# Fitting a helical minibinder to an ArsR-type protein

A binder for this bacterial HTH arsR-type domain-containing protein has to cover hydrophobic side chains that lie among charged residues and exposed backbone. Burying the greasy surface is favorable, but any polar group stripped of water along the way needs a new partner.

The target sequence: MKTLTIGIMSQDKIRERVLAIAKGDITPVENEPKIWFTSMRSLAEVLSDENRALLKVIFEQNPQSISSLAAMTGRKSSNLSRTLKTMSNYGIVEMRRENHHVRPIARATDFQILAA

The starting minibinder, 72 residues long: SEELRKELREVVEKLEEAFAEFERRFPEDEEPPESYYLYSVQKMAEDLDAEELKLIIRRLRIWMKRLEEAMQ

Predicted structure:
């Protein structure tokens, strides 16, 4: 089980950081936030109570597919797919292709939030 | 440019696969912090000009080479 550190940073500052890393002016380190949101609102929408509970189900039950996860949670597959895709874009979920199914993997279940 | 954005997407995809392989081969090691940089890059790729894209691609290729050497 992994805890991810999440930071809040404006889009302009994220851009500056991306370019500074590319130039070699700074280097990512292990104790800094790994994932960045532009606002507390967007963070709360993605890491809602329901979505964090979903991450725990994924981690604990290790579903083999989105359809299996839907059966486990009683949620519609289409809503899960959209939610999982969003979390995957942030790096919170990995969508791993296996056979003819896509298996969701929770990269974290616990979060530390650093807001400047 | 569309060619540079295509190249960036290809390098990102290959590097994501290499990070996943590293985790499989060395599950006791901490995940490299560079792995999370890719999500920031992909989110802003459409806003980057050609020189900025070239800088990022060069950085990712350096990381790719180092990761490949670490897995030997």
């Amino acid at each position: 089980m992994k805890t991810l550190t999440i930071g809040i940073m404006s889009q302009d500052k994220i851009r500056e950081r991306v370019l500074a890393i590319a130039k070699g002016d700074i280097t990512p380190v292990e104790n800094e936030p790994k994932i960045w949101f532009t606002s507390m609102r967007s963070l709360a929408e993605v890491l809602s109570d329901e979505n964090r509970a979903l991450l725990k189900v994924i981690f604990e039950q290790n579903p083999q597919s989105i359809s299996s996860l839907a059966a486990m949670t009683g949620r519609k597959s289409s809503n899960l797919s959209r939610t999982l895709k969003t979390m995957s874009n942030y790096g919170i979920v990995e969508m791993r292709r296996e056979n003819h199914h896509v298996r969701p993997i929770a990269r974290a279940t616990d979060f530390q939030i650093l807001a400047a | 440019s569309e060619e540079l954005r295509k190249e960036l997407r290809e390098v990102v995809e290959k590097l994501e696969e290499a990070f996943a392989e590293f985790e499989r081969r060395f599950p006791e090691d901490e995940e490299p912090p560079e792995s999370y940089y890719l999500y920031s890059v992909q989110k802003m790729a459409e806003d980057l000009d050609a020189e900025e894209l070239k800088l990022i691609i060069r950085r990712l290729r350096i990381w790719m080479k180092r990761l490949e050497e670490a897995m030997q």

All structures and binding changes here come from computational prediction, not measurement. Each trial makes a few swaps in the parent, the best design so far. Target residues are always labelled as such, and the rest belong to the binder.

## Helices 2 and 3 against the target helix

Trial 1, I56A/R59F, is predicted to impair binding severely. In the parent's helix 3, Ile56 rests on target Val18, while Arg59 hydrogen-bonds to the backbone of target Ile21 and Ala22. Alanine offers less surface and phenylalanine cannot donate those bonds, but the variant has no reliable pose to inspect.

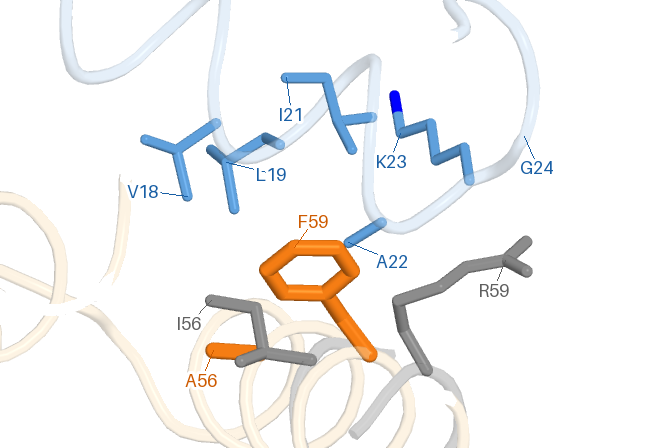
R59F and I56A near target Val18, Ile21 and Ala22, with old side chains gray, new ones orange and target residues blue. The close-ups each come from a single predicted structure, whose polar contacts are dashed; the text follows the consensus of the predictions, so the two can differ.

Trial 2, Y36E/V41L, ranks far lower. Tyr36, on helix 2, lies against target Leu4, Lys34 and Ile35 and hydrogen-bonds to target Arg107, whereas Val41 only grazes target Val18. Losing the ring seems the likelier cause, though the variant cannot be placed with confidence.

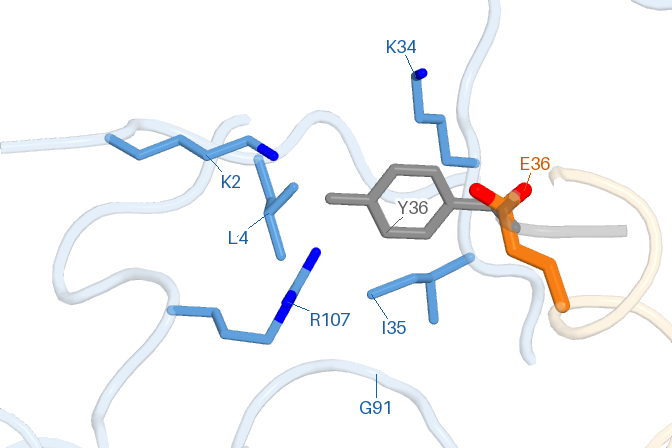
Y36E beside target Leu4, Lys34, Ile35 and Arg107.

With D47E/R59V, trial 3, predicted binding is greatly reduced. The parent's Asp47 makes a backbone hydrogen bond with target Arg15. Glutamate preserves the charge, while valine cannot replace Arg59's bonds, so suspicion falls on the latter swap. Again the pose is uncertain.

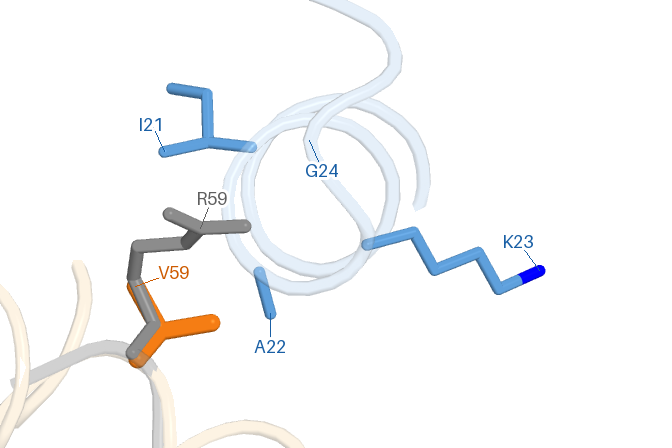
R59V, overlaid on the parent's pose, near target Ile21 and Ala22.

Trial 4, E31G/M44A, leaves predicted binding essentially unchanged, and the parent stays. Loop residue Glu31 gives up salt bridges to target Lys2 and Arg107, while Ala44 keeps methionine's contacts with target Arg15 and Val18 but loses target Ile14. A new bridge from Glu23 to target Arg107 may compensate.

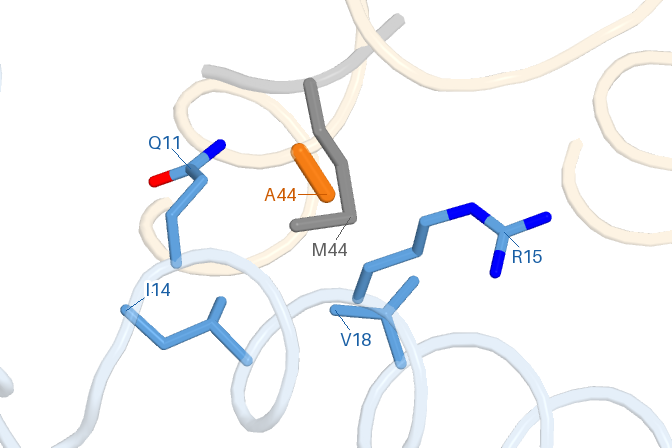
M44A among target Gln11, Ile14, Arg15 and Val18.

Trial 5, F19Y/K43M/I56V, is predicted to improve binding and becomes the parent. Lys43 leaned on target Tyr90, and Met43 reaches target Ile14 as well, plausibly because an uncharged chain suits these hydrophobic neighbors. Val56 loosens its hold on target Val18, and position 19 has no lasting contact either way. No one swap can be credited.

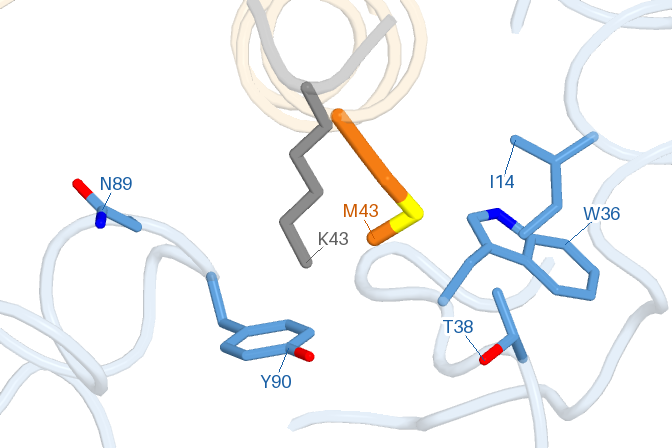
K43M near target Ile14, Trp36 and Tyr90.

Trial 6, E16Q/Q42K/M44A, ranks higher, and all three swaps are carried forward. Gln16 stays off the target, Lys42 just brushes target Asn89, and Ala44 retains target Arg15 and Val18 while dropping target Gln11 and Ile14. These contacts do not readily explain the gain.

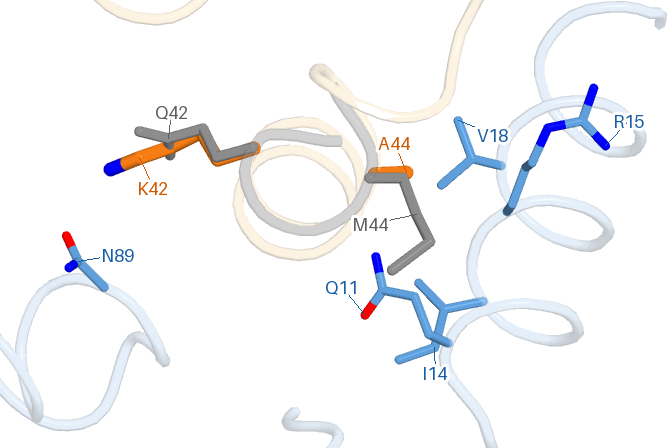
M44A and Q42K with target Arg15, Val18 and Asn89.

## The aromatic stretch of helix 2

In trial 7, S40L/V56I, predicted binding is about the same, so neither swap is kept. Leu40 settles against target Ile14 and Trp36, which serine hardly reached, and Ile56 meets target Val18 and Leu19. Extra hydrophobic contact is evidently no guarantee of a gain.

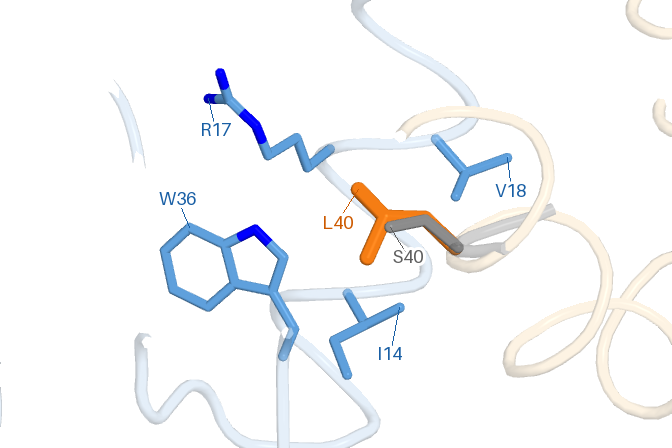
S40L facing target Ile14, Arg17, Val18 and Trp36.

Trial 8, Y36K/S40K, gives a much poorer predicted binder. Lys36 finds the backbone of target Glu30 but abandons target Leu4. Lys40 forms a salt bridge with target Glu32 yet sits close to target Arg17. Lost packing and charge repulsion may outweigh the new polar bonds.

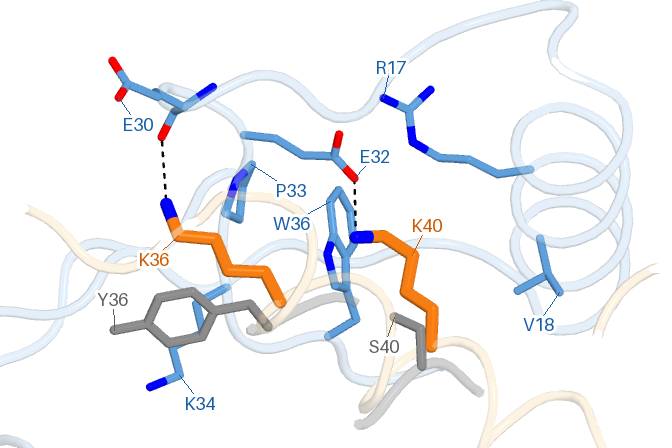
S40K and Y36K near target Arg17, Glu30, Glu32 and Lys34.

Trial 9, Y36I/Y37F/Y39F, ranks far below the parent. Ile36 no longer reaches target Leu4. Phe37 still covers target Val18 and Ile21 but, lacking a hydroxyl, loses the hydrogen bond to the target's Val18 backbone. Phe39 stays on target Tyr90 and Gly91, making the first two swaps the stronger suspects.

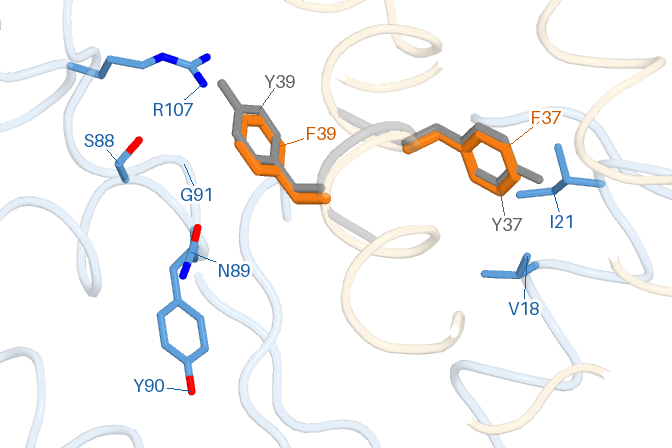
Y39F and Y37F with target Val18, Ile21, Tyr90 and Gly91.

E31W/Y37L/L55Y, trial 10, is predicted to impair binding. Trp31 forfeits the salt bridge to target Arg107, and Leu37, like phenylalanine, keeps the packing without the backbone bond. Tyr55 lies on target Ala22 and Lys23 as leucine did, so the lost polar links are a reasonable explanation.

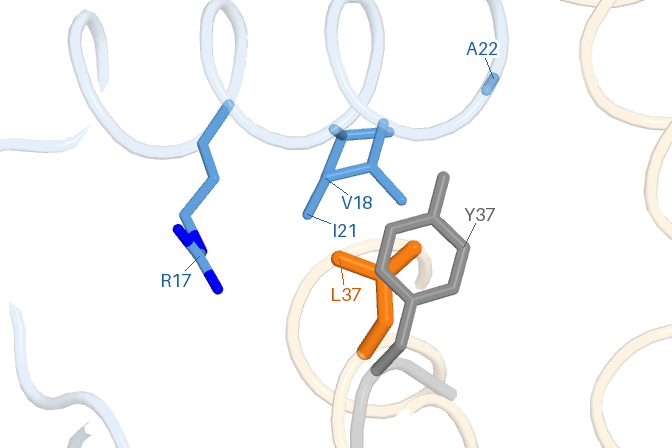
Y37L beside target Val18 and Ile21.

## The flanking helices, the loop and the central face

Trial 11, A20E/W63Y, yields a better predicted binder, which becomes the parent. On helix 1, Glu20 now touches target Glu94 despite their like charges, while Tyr63 only skims target Ile21, where tryptophan sat more firmly. Neither looks helpful locally. The gain may be indirect, since Arg24 now pairs with target Glu94 and lies against target Arg96, and Glu34 meets target Pro28.

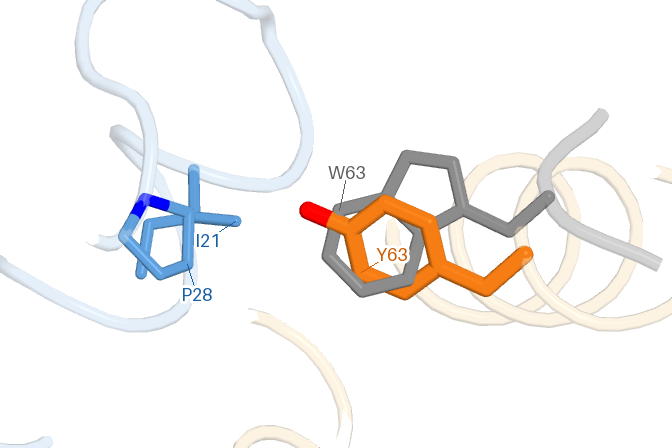
W63Y near target Ile21 and Pro28.

Predicted binding is sharply reduced in trial 12, E31R/Y36K. Arg31 trades bridges to target Lys2 and Arg107 for one to target Glu94, and brings positive charge near target Arg107. Lys36 hydrogen-bonds to the backbone of a target loop but loses target Leu4, Ile35 and Arg107. A flexible cation may be a poor substitute for a broad ring.

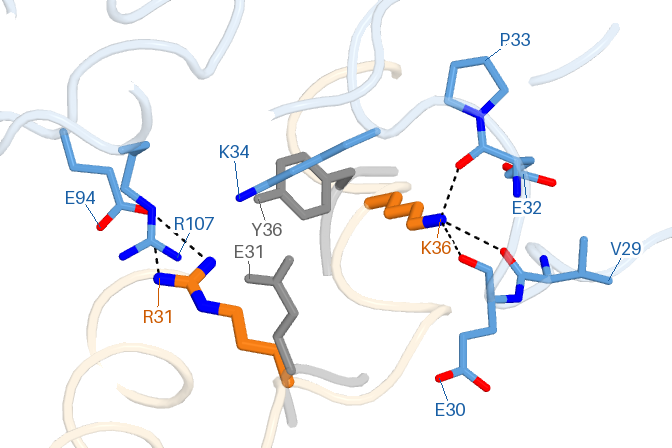
Y36K and E31R with target Glu30, Lys34, Glu94 and Arg107.

Trial 13, Y39W/M43S, ranks much lower. Trp39 adds contact with target Ile35 but lacks tyrosine's hydrogen bond to target Arg107. Ser43 keeps the backbone bond with target Gln11, yet loses methionine's packing against target Ile14 and Trp36. Either loss could matter.

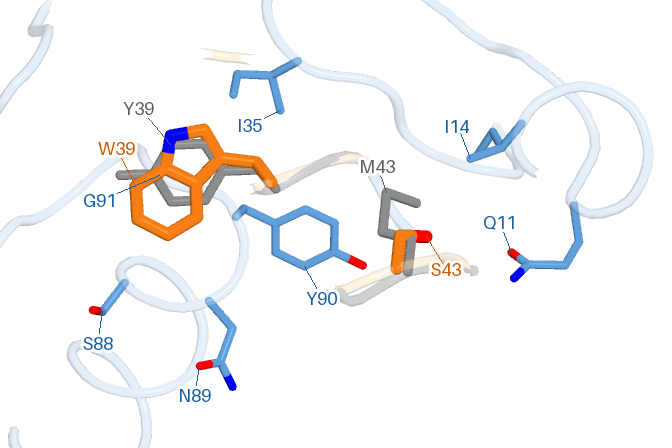
Y39W and M43S among target Gln11, Ile14, Ile35 and Tyr90.

Trial 14, E31R/Y37R/Y63W, is predicted to impair binding heavily. Arg31 again sits by the like-charged target Arg107, and Arg37 leaves target Val18 and Ile21 for target Pro28, losing the backbone bond too. That nonpolar patch probably suits a charge badly. Trp63 makes only glancing contact.

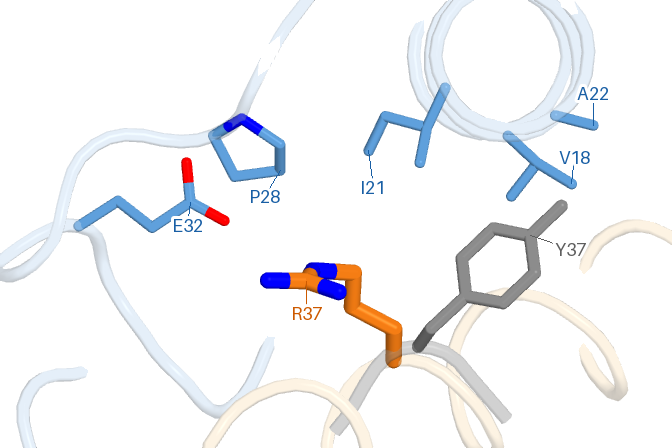
Y37R with target Val18, Ile21 and Pro28.

Trial 15, Y36Q/Y37M/A44W, makes a far poorer predicted binder. Gln36 hydrogen-bonds to target Arg17 and Glu32 but leaves target Leu4 and Ile35, and Met37 packs without the backbone bond. Trp44 contacts target Gln11, Ile14 and Thr38 in place of target Arg15 and Val18, perhaps because it is too large for alanine's spot.

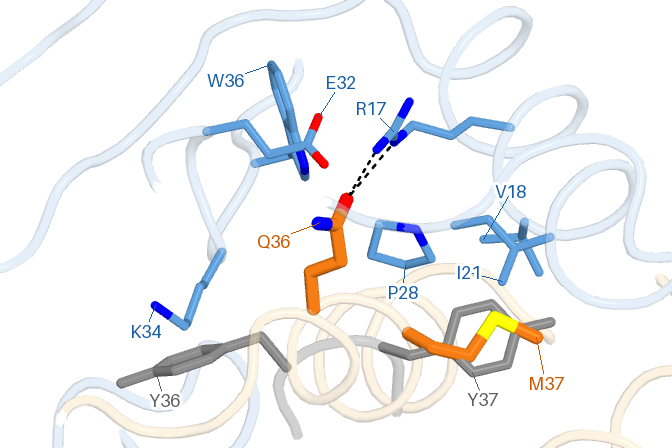
Y36Q and Y37M near target Arg17, Val18, Ile21 and Glu32.

## Helix 3 and the edges of the site

With E13W/E52W/R59E in trial 16, predicted binding is drastically reduced, and no dependable pose emerges. In the parent, Glu13 is peripheral, but Glu52 forms a salt bridge with target Arg15, which tryptophan cannot do. Glutamate at 59 would also offer acceptors where the target's backbone carbonyls presumably need a donor.

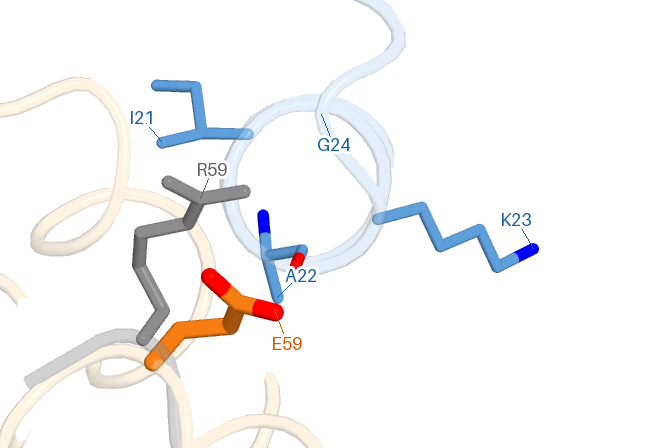
R59E, overlaid on the parent's pose, beside target Ile21, Ala22 and Lys23.

Trial 17, E20A/V41F/V56I, ranks lower. Ala20 removes a like-charge pairing with target Glu94, Phe41 gains packing on target Val18 and Ile21, and Ile56 presses on target Leu19. These all look favorable and leave the drop unexplained, although Glu31 does lose its bridge to target Lys2.

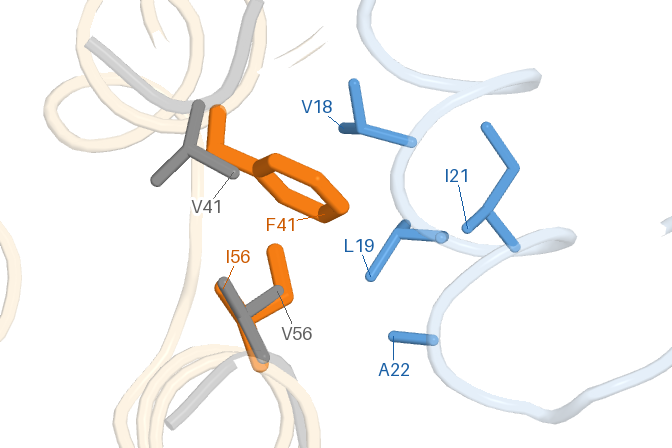
V56I and V41F against target Val18, Leu19 and Ile21.

Trial 18, R24W/Y36Q/R59Y, is a much weaker predicted binder. Trp24 loses arginine's hold on target Glu94 and Arg96, and of tyrosine's partners Gln36 keeps only target Lys34. Tyr59 covers target Ile21 and Ala22 without bonding to their backbone. Each swap removes something, so the blame cannot be apportioned.

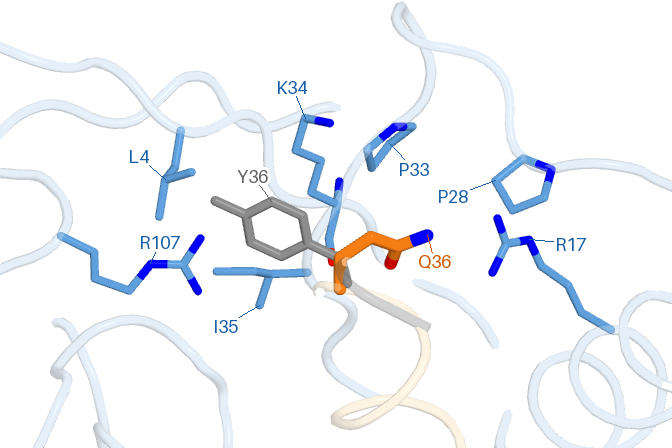
Y36Q near target Leu4, Lys34, Ile35 and Arg107.

Trial 19, R24Q/Y36V/L48W, ranks far lower. Neutral Gln24 loses the bridge to target Glu94, and Val36 falls short of target Leu4, Ile35 and Arg107. Loop residue 48 shifts from target Leu19 to target Arg15 and Val18 as tryptophan, apparently without making up for those losses.

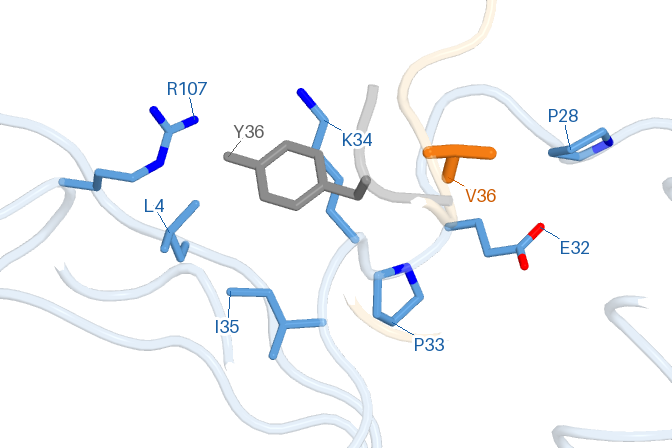
Y36V with target Leu4, Glu32, Lys34 and Ile35.

## The whole interface

The best design comes from trial 11 and ranks far above the start. It carries E16Q/F19Y/A20E/Q42K/K43M/M44A/I56V/W63Y.

Its sequence: SEELRKELREVVEKLQEAYEEFERRFPEDEEPPESYYLYSVKMAAEDLDAEELKLVIRRLRIYMKRLEEAMQ

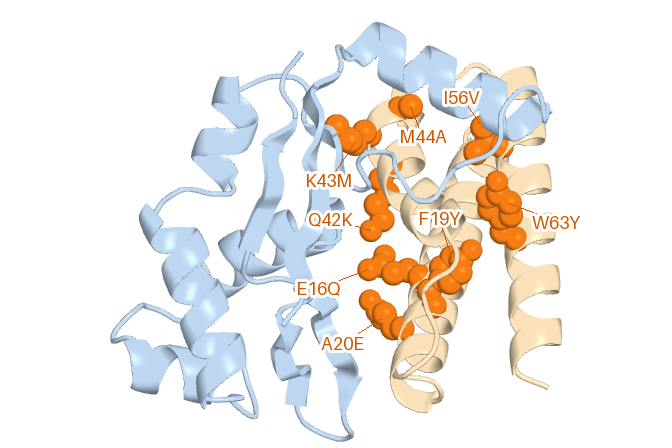
The final complex, with the target pale blue, the binder pale orange and side chains that differ from the start as orange spheres.

Because swaps always came in groups, preferences at single positions are inferences. The predictions favor a helix 2 built around three tyrosines: Tyr36 spread over target Leu4, Lys34 and Ile35, Tyr37 covering target Val18 and Ile21 while bonding to backbone, and Tyr39 lying on target Tyr90 and bonding to target Arg107. Beside them, position 43 does well with a long nonpolar chain, and alanine is enough at 44.

Around that core, the predictions favor Arg59 as a long donor to the target backbone, acids at 31 and 52 facing target Arg107 and Arg15 respectively, and Arg24 facing target Glu94. Glu31 looks negotiable, since one variant lost it at no net cost. They disfavor replacing Tyr36, Tyr37 or Arg59 and putting positive charge at 31 or 40, and variants with added bulk at 40, 41, 44 or 48 show no gain. The modelled interface does best where hydrophobic cover comes with partners for the neighboring polar groups.